The binder, an antibody Fv, covered a helix and neighbouring loops of a glutaredoxin-like protein from Methanocella, a surface that mixed hydrophobic and charged side chains with exposed backbone. All structures and effects described here were computed predictions, not measurements.

Target: MPDVKIYTQPSCGYCNQLKEYLQKHNISFEDKDITKDRTAMDELIHKYKVRATPLLVYGDKTIVGFNPDEINKVLGSEAGQQAEAGAK

Starting binder: VH: EVQLVQSGAEVKKPGESLKISCKGSGYTFTNDYIGWVRQMPGKGLEWMGDINPYSGETTYSEKFKVQVTISADKSISTAYLQWSSLKASDTAMYYCAREPWKPEIGFVLFIEYWGQGTLVTVSS VL: DIVMTQTPLSLSVTPGQPASISCRSSQSLLVEDGINALHWYLQKPGQSPQLLIYKASNRFSGVPDRFSGSGSGTDFTLKISRVEAEDVGVYYCSQSLLSPVTFGQGTKVEIK

Binder residues carry the prefix H: (heavy chain) or L: (light chain), and target residues have none. Numbering is sequential along each chain. The parent was the best design at each step.

## Step 1: L:Leu98 and L:Ser99

Given L:leucine 98 to isoleucine and L:serine 99 to arginine, binding was expected to be greatly diminished. In the parent, L:Leu98 rested on Val50, and L:Ser99 formed a backbone hydrogen bond with Lys49. The variant could not be placed reliably, so its contacts were unknown. Repulsion between the new arginine and Lys49 or Arg51 was one possible cause.

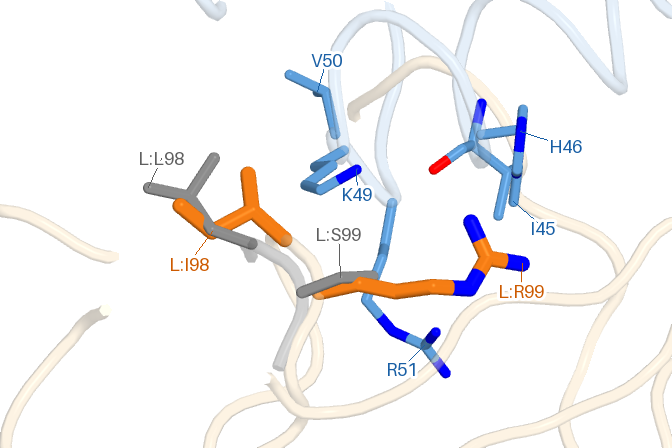
L:Leu98 to isoleucine and L:Ser99 to arginine, overlaid on the parent's pose near Lys49, Val50 and Arg51, with old side chains gray, new ones orange and target residues blue. These views use one predicted model apiece and draw its polar contacts as dashes; the text follows the consensus of the predictions, so the two can differ.

## Step 2: H:Tyr33

For predicted binding, H:tyrosine 33 to arginine was about neutral. The tyrosine had lain against Met41 and Ile45 and hydrogen-bonded to Asp42. Arginine still touched Ile45 and formed a salt bridge with Asp42, but its charge sat near Arg51, possibly cancelling the gain.

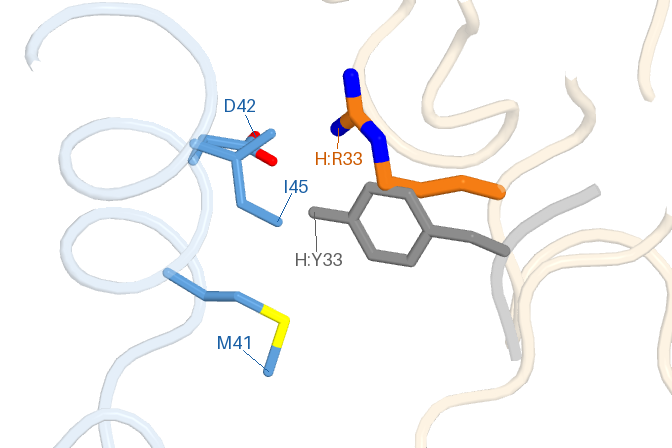
H:Tyr33 to arginine, with Met41, Asp42 and Ile45.

## Step 3: H:Tyr54

Carrying H:tyrosine 54 to glutamate, the binder was predicted to bind much like the parent. The ring had leaned on Arg38, which glutamate scarcely reached. New hydrogen bonds to Arg38 from H:Asn52 and the H:Thr30 backbone may have compensated.

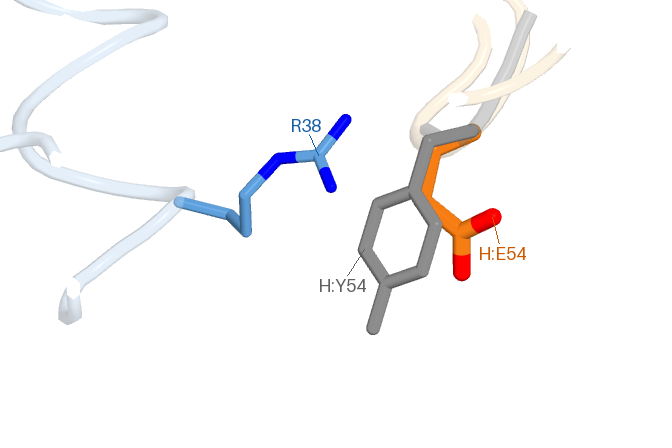
H:Tyr54 to glutamate, with Arg38.

## Step 4: H:Pro103 and H:Ile105

Together, H:proline 103 to leucine and H:isoleucine 105 to aspartate made the design a better predicted binder, and it became the parent. In this third heavy-chain loop, leucine kept proline's contact with Thr35 but lost its backbone hydrogen bond to Ser11, while the H:Glu104 backbone gained one to Gln9. Both residues at H:105 only grazed Ser11. Removing proline may have let the loop settle differently, but neither mutation was tested alone.

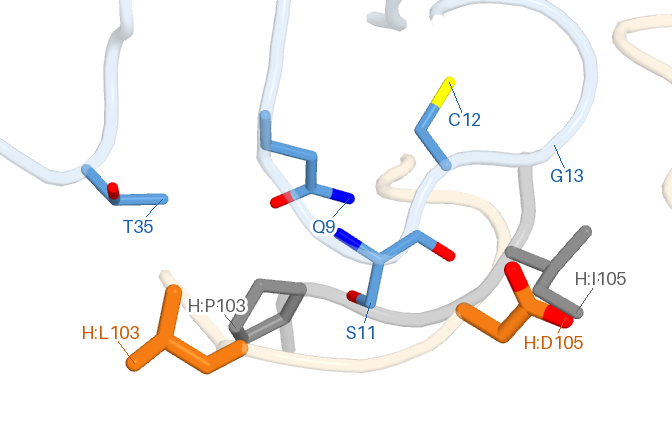
H:Pro103 to leucine and H:Ile105 to aspartate, with Gln9, Ser11 and Thr35.

## Step 5: L:Glu32

Owing to L:glutamate 32 to aspartate, the modelled complex strengthened, and the mutation was kept. Both acids hydrogen-bonded to the backbone of Gly13 and Tyr14, but aspartate added close contact with Gly13. The shorter side chain probably held its carboxylate against this loop with less freedom to move. The gain came despite L:Asp33 losing its contacts with Tyr14.

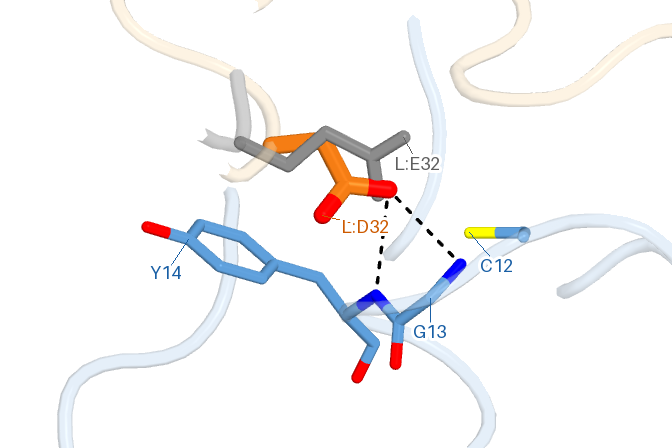
L:Glu32 to aspartate, with Gly13 and Tyr14.

## Step 6: H:Asp105

Given H:aspartate 105 to glutamine, binding was expected to be essentially unaltered, and aspartate stayed. Aspartate had brushed Gln9 and Ser11, and glutamine brushed only Ser11, suggesting that charge mattered little at this edge.

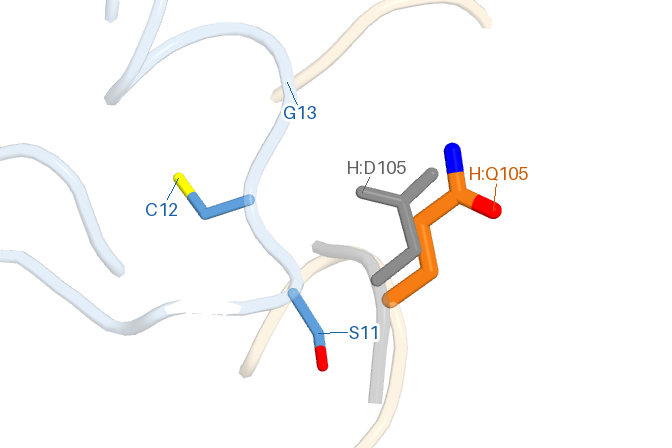
H:Asp105 to glutamine, with Ser11, Cys12 and Gly13.

## Step 7: H:Tyr33

As far as predicted binding went, H:tyrosine 33 to aspartate was beneficial and was carried forward. Tyrosine's contacts with Met41, Asp42, Ile45 and His46 gave way to a hydrogen bond with His46, and H:Trp101 now reached Ile45. Since arginine had brought no gain here, a short acid may have better suited the nearby His46 and Arg51.

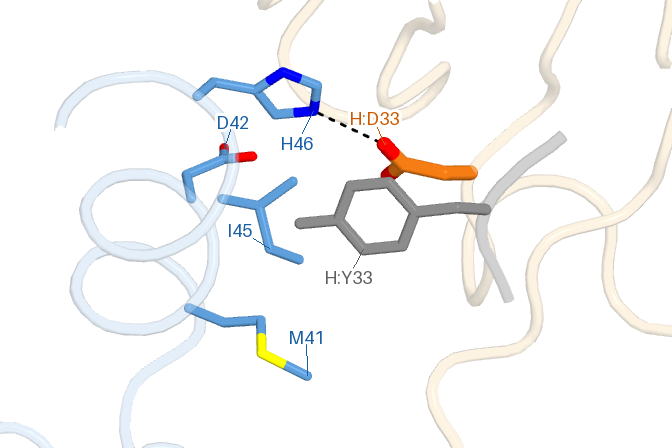
H:Tyr33 to aspartate, with Met41, Asp42, Ile45 and His46.

## Step 8: H:Ser55

Carrying H:serine 55 to tyrosine, the binder roughly matched the parent in computed binding. Serine's hydrogen bond to Asp42 was exchanged for ring contacts with Arg38, Thr39 and Asp42 and a hydrogen bond to Thr39. However, H:Glu57 came near the like-charged Asp42 and H:Trp101 left Ile45, perhaps offsetting the added surface.

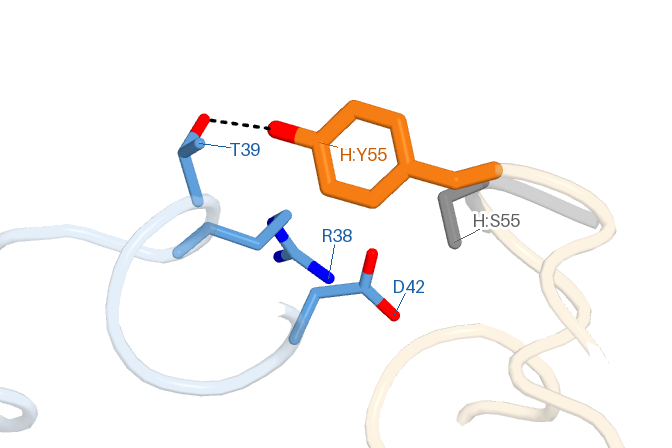
H:Ser55 to tyrosine, with Arg38, Thr39 and Asp42.

## Step 9: H:Phe107

Mutating H:phenylalanine 107 to valine made little difference to predicted binding. The ring had nestled among Ile34, Met41, Leu44, Arg51 and Ala52, whereas valine only skimmed Arg51. Its neighbours apparently compensated, with H:Val108 meeting Ile34 and the H:Gly106 backbone pairing with that of Thr53.

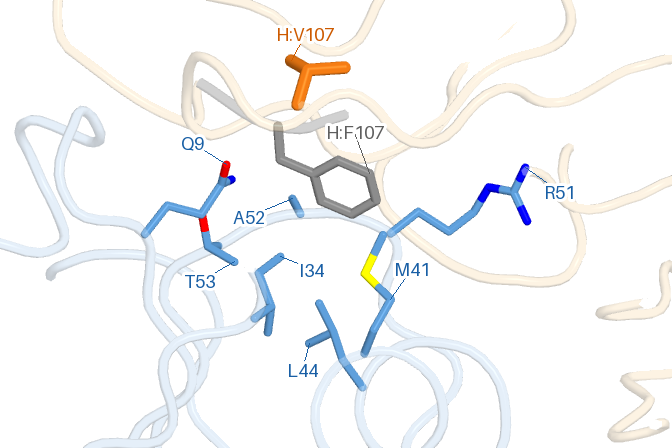
H:Phe107 to valine, with Ile34, Met41, Leu44 and Arg51.

## Step 10: H:Asn52

With H:asparagine 52 to glutamine, the modelled complex held about as before. The longer amide lost the hydrogen bond to Asp42 and made only glancing contacts. New contacts from H:Trp101 to Asp42 and from the H:Phe107 backbone to Gln9 may have balanced this.

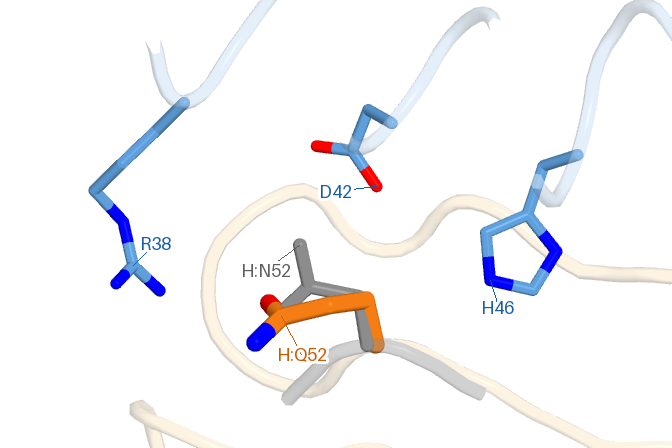
H:Asn52 to glutamine, with Arg38, Asp42 and His46.

## Step 11: H:Glu57

Given H:glutamate 57 to aspartate, little change in binding was expected. Both acids lay against Asp42 and His46. Aspartate placed its charge close to that of Asp42, without an evident net penalty.

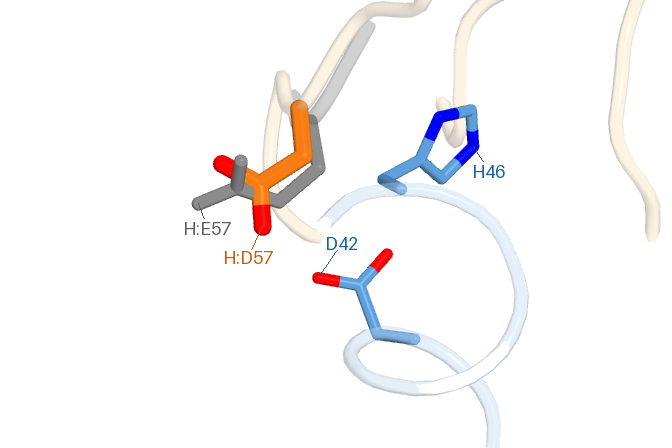
H:Glu57 to aspartate, with Asp42 and His46.

## Step 12: H:Asp105 and H:Leu109

For predicted binding, H:aspartate 105 to threonine with H:leucine 109 to tyrosine was detrimental. Threonine lost the faint contacts with Gln9 and Ser11. Tyrosine kept leucine's contacts with Ile45 and Arg51, including the backbone hydrogen bonds, and added Met41, while H:Trp101 lost Ile45. Because H:105 had tolerated glutamine, crowding by the ring seemed the likelier cause, though it was not isolated.

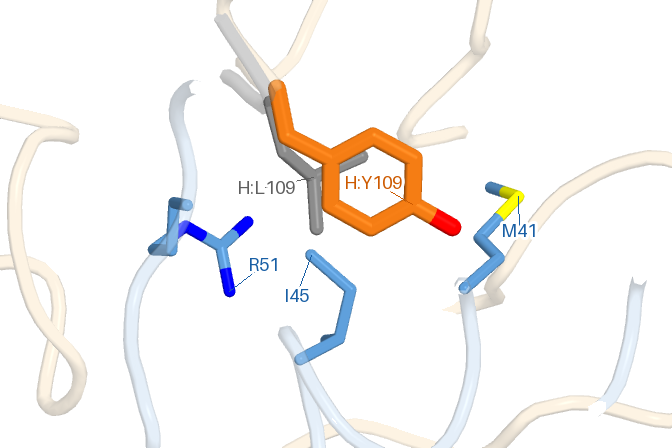
H:Leu109 to tyrosine, with Met41, Ile45 and Arg51.

## Step 13: H:Thr59 and L:Leu98

Carrying H:threonine 59 to histidine and L:leucine 98 to tyrosine, the binder was severely impaired in predicted binding. Histidine touched His46 and Lys49 but lacked threonine's hydrogen bonds to His46. Tyrosine kept Val50 and added Val64. Meanwhile, H:Leu109 and L:Ser99 each lost a hydrogen bond to Arg51, although L:Ser96 gained one. Either larger side chain could have disturbed this network.

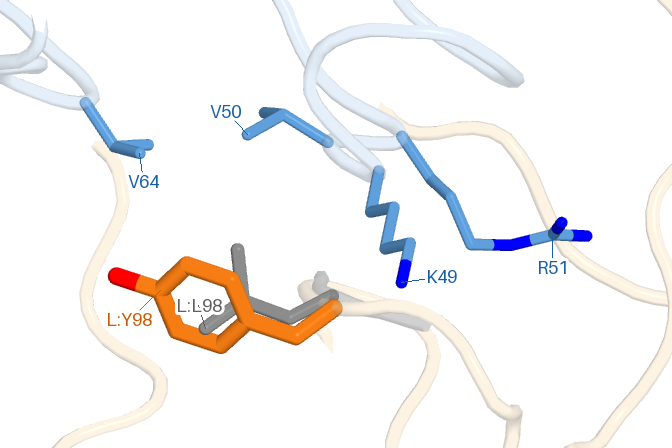
L:Leu98 to tyrosine, with Val50, Arg51 and Val64.

## Step 14: H:Glu104 and L:Val31

Together, H:glutamate 104 to arginine and L:valine 31 to leucine made the design a worse predicted binder. Glutamate had grazed Gln9 and Ser11, and arginine found no lasting partner. Leucine sat against Ala52 as valine had. These small contact changes did not explain the loss.

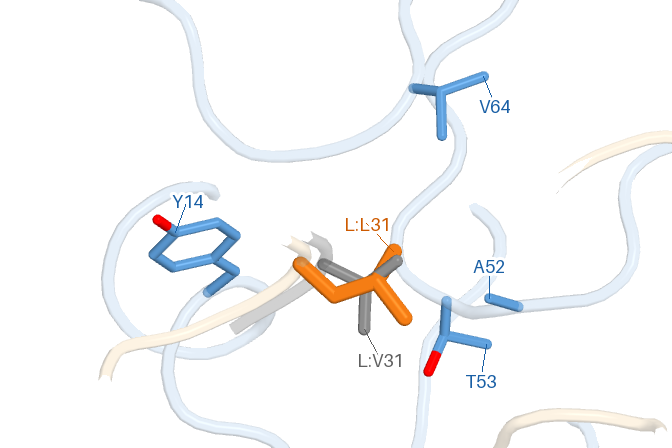
L:Val31 to leucine, with Tyr14, Ala52 and Thr53.

## Step 15: H:Thr59 and H:Phe107

With H:threonine 59 to serine and H:phenylalanine 107 to tryptophan, the modelled complex stayed about as strong. Serine gave up the hydrogen bonds to His46 and the contact with Lys49, while tryptophan kept all of phenylalanine's partners and added Ile45. A loss and a gain may have cancelled, or both may have been minor.

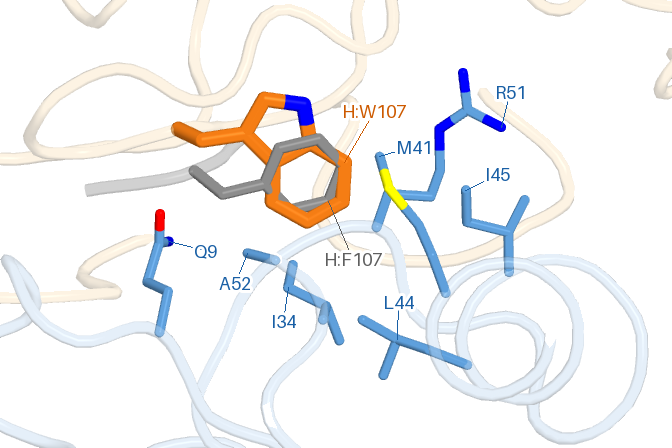
H:Phe107 to tryptophan, with Ile34, Met41, Leu44 and Ile45.

## Step 16: H:Trp101

Given H:tryptophan 101 to tyrosine, expected binding was about the same. Both rings covered Met41 and Ile45, suggesting that the smaller aromatic sufficed for this face of the helix.

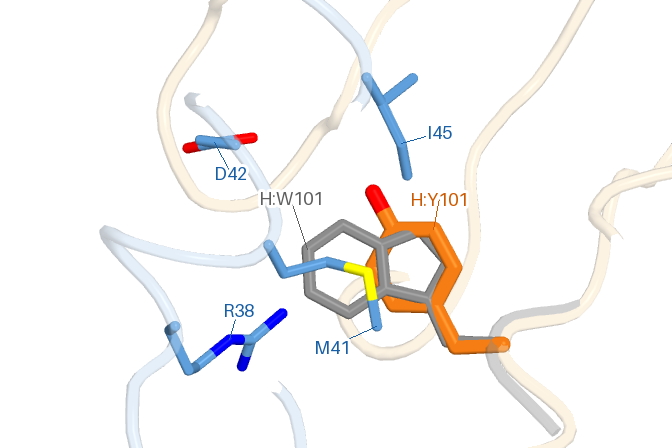
H:Trp101 to tyrosine, with Met41 and Ile45.

## Step 17: H:Asn52

As far as computed binding went, H:asparagine 52 to glycine was roughly neutral. The hydrogen bond to Asp42 disappeared, while others formed from H:Asn31 to Arg38 and from the H:Glu57 backbone to His46. As with glutamine, the result suggested that this asparagine was dispensable.

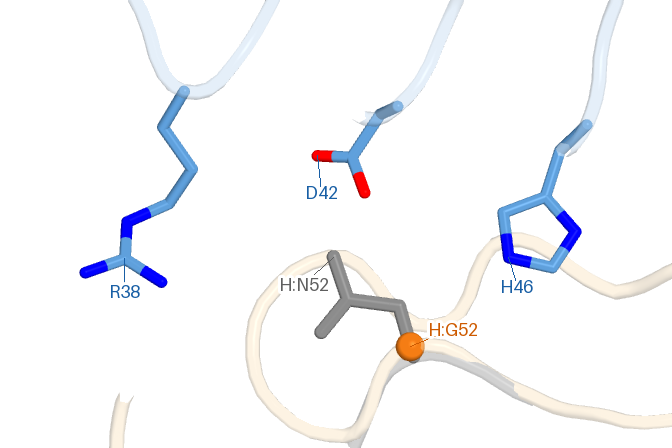
H:Asn52 to glycine, with Arg38, Asp42 and His46.

## Final design and target preferences

The best design came from step 7 and was predicted to bind far better than the start. It carried H:Asp33, H:Leu103, H:Asp105 and L:Asp32.

Final binder: VH: EVQLVQSGAEVKKPGESLKISCKGSGYTFTNDDIGWVRQMPGKGLEWMGDINPYSGETTYSEKFKVQVTISADKSISTAYLQWSSLKASDTAMYYCAREPWKLEDGFVLFIEYWGQGTLVTVSS VL: DIVMTQTPLSLSVTPGQPASISCRSSQSLLVDDGINALHWYLQKPGQSPQLLIYKASNRFSGVPDRFSGSGSGTDFTLKISRVEAEDVGVYYCSQSLLSPVTFGQGTKVEIK

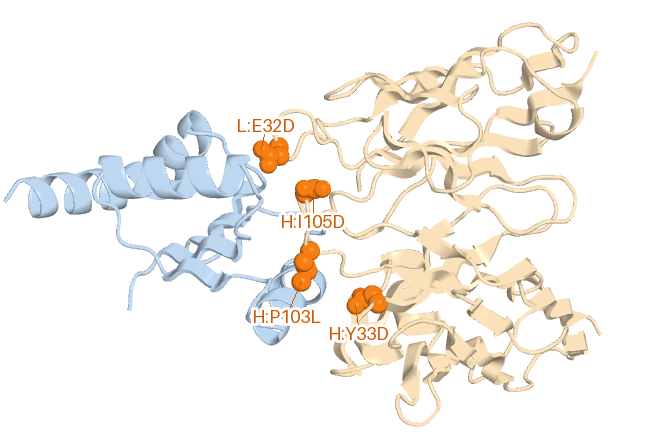
The final complex, with the target pale blue, the binder pale orange and the mutated side chains as orange spheres.

The predictions favored a binder that enclosed Arg51, with salt bridges from H:Asp50 and H:Glu99 (neither was varied) and backbone pairing from H:Leu109 and L:Leu97. They preferred short acids at H:33, facing His46, and at L:32, facing the Gly13 and Tyr14 backbone. Hydrophobic side chains at H:101, H:103 and H:107 covered the patch around Met41, with some latitude in size at H:101 and H:107. Positions H:52, H:54, H:55 and H:57 tolerated the substitutions tried, without gain.

The predictions disfavored paired mutations that placed larger residues at H:109, at H:59 and L:98, or at H:104 and L:31, or that put arginine at L:99. No single mutation could be blamed, but both of the largest losses altered L:Leu98, which argued for preserving the fit against Lys49, Val50 and Arg51.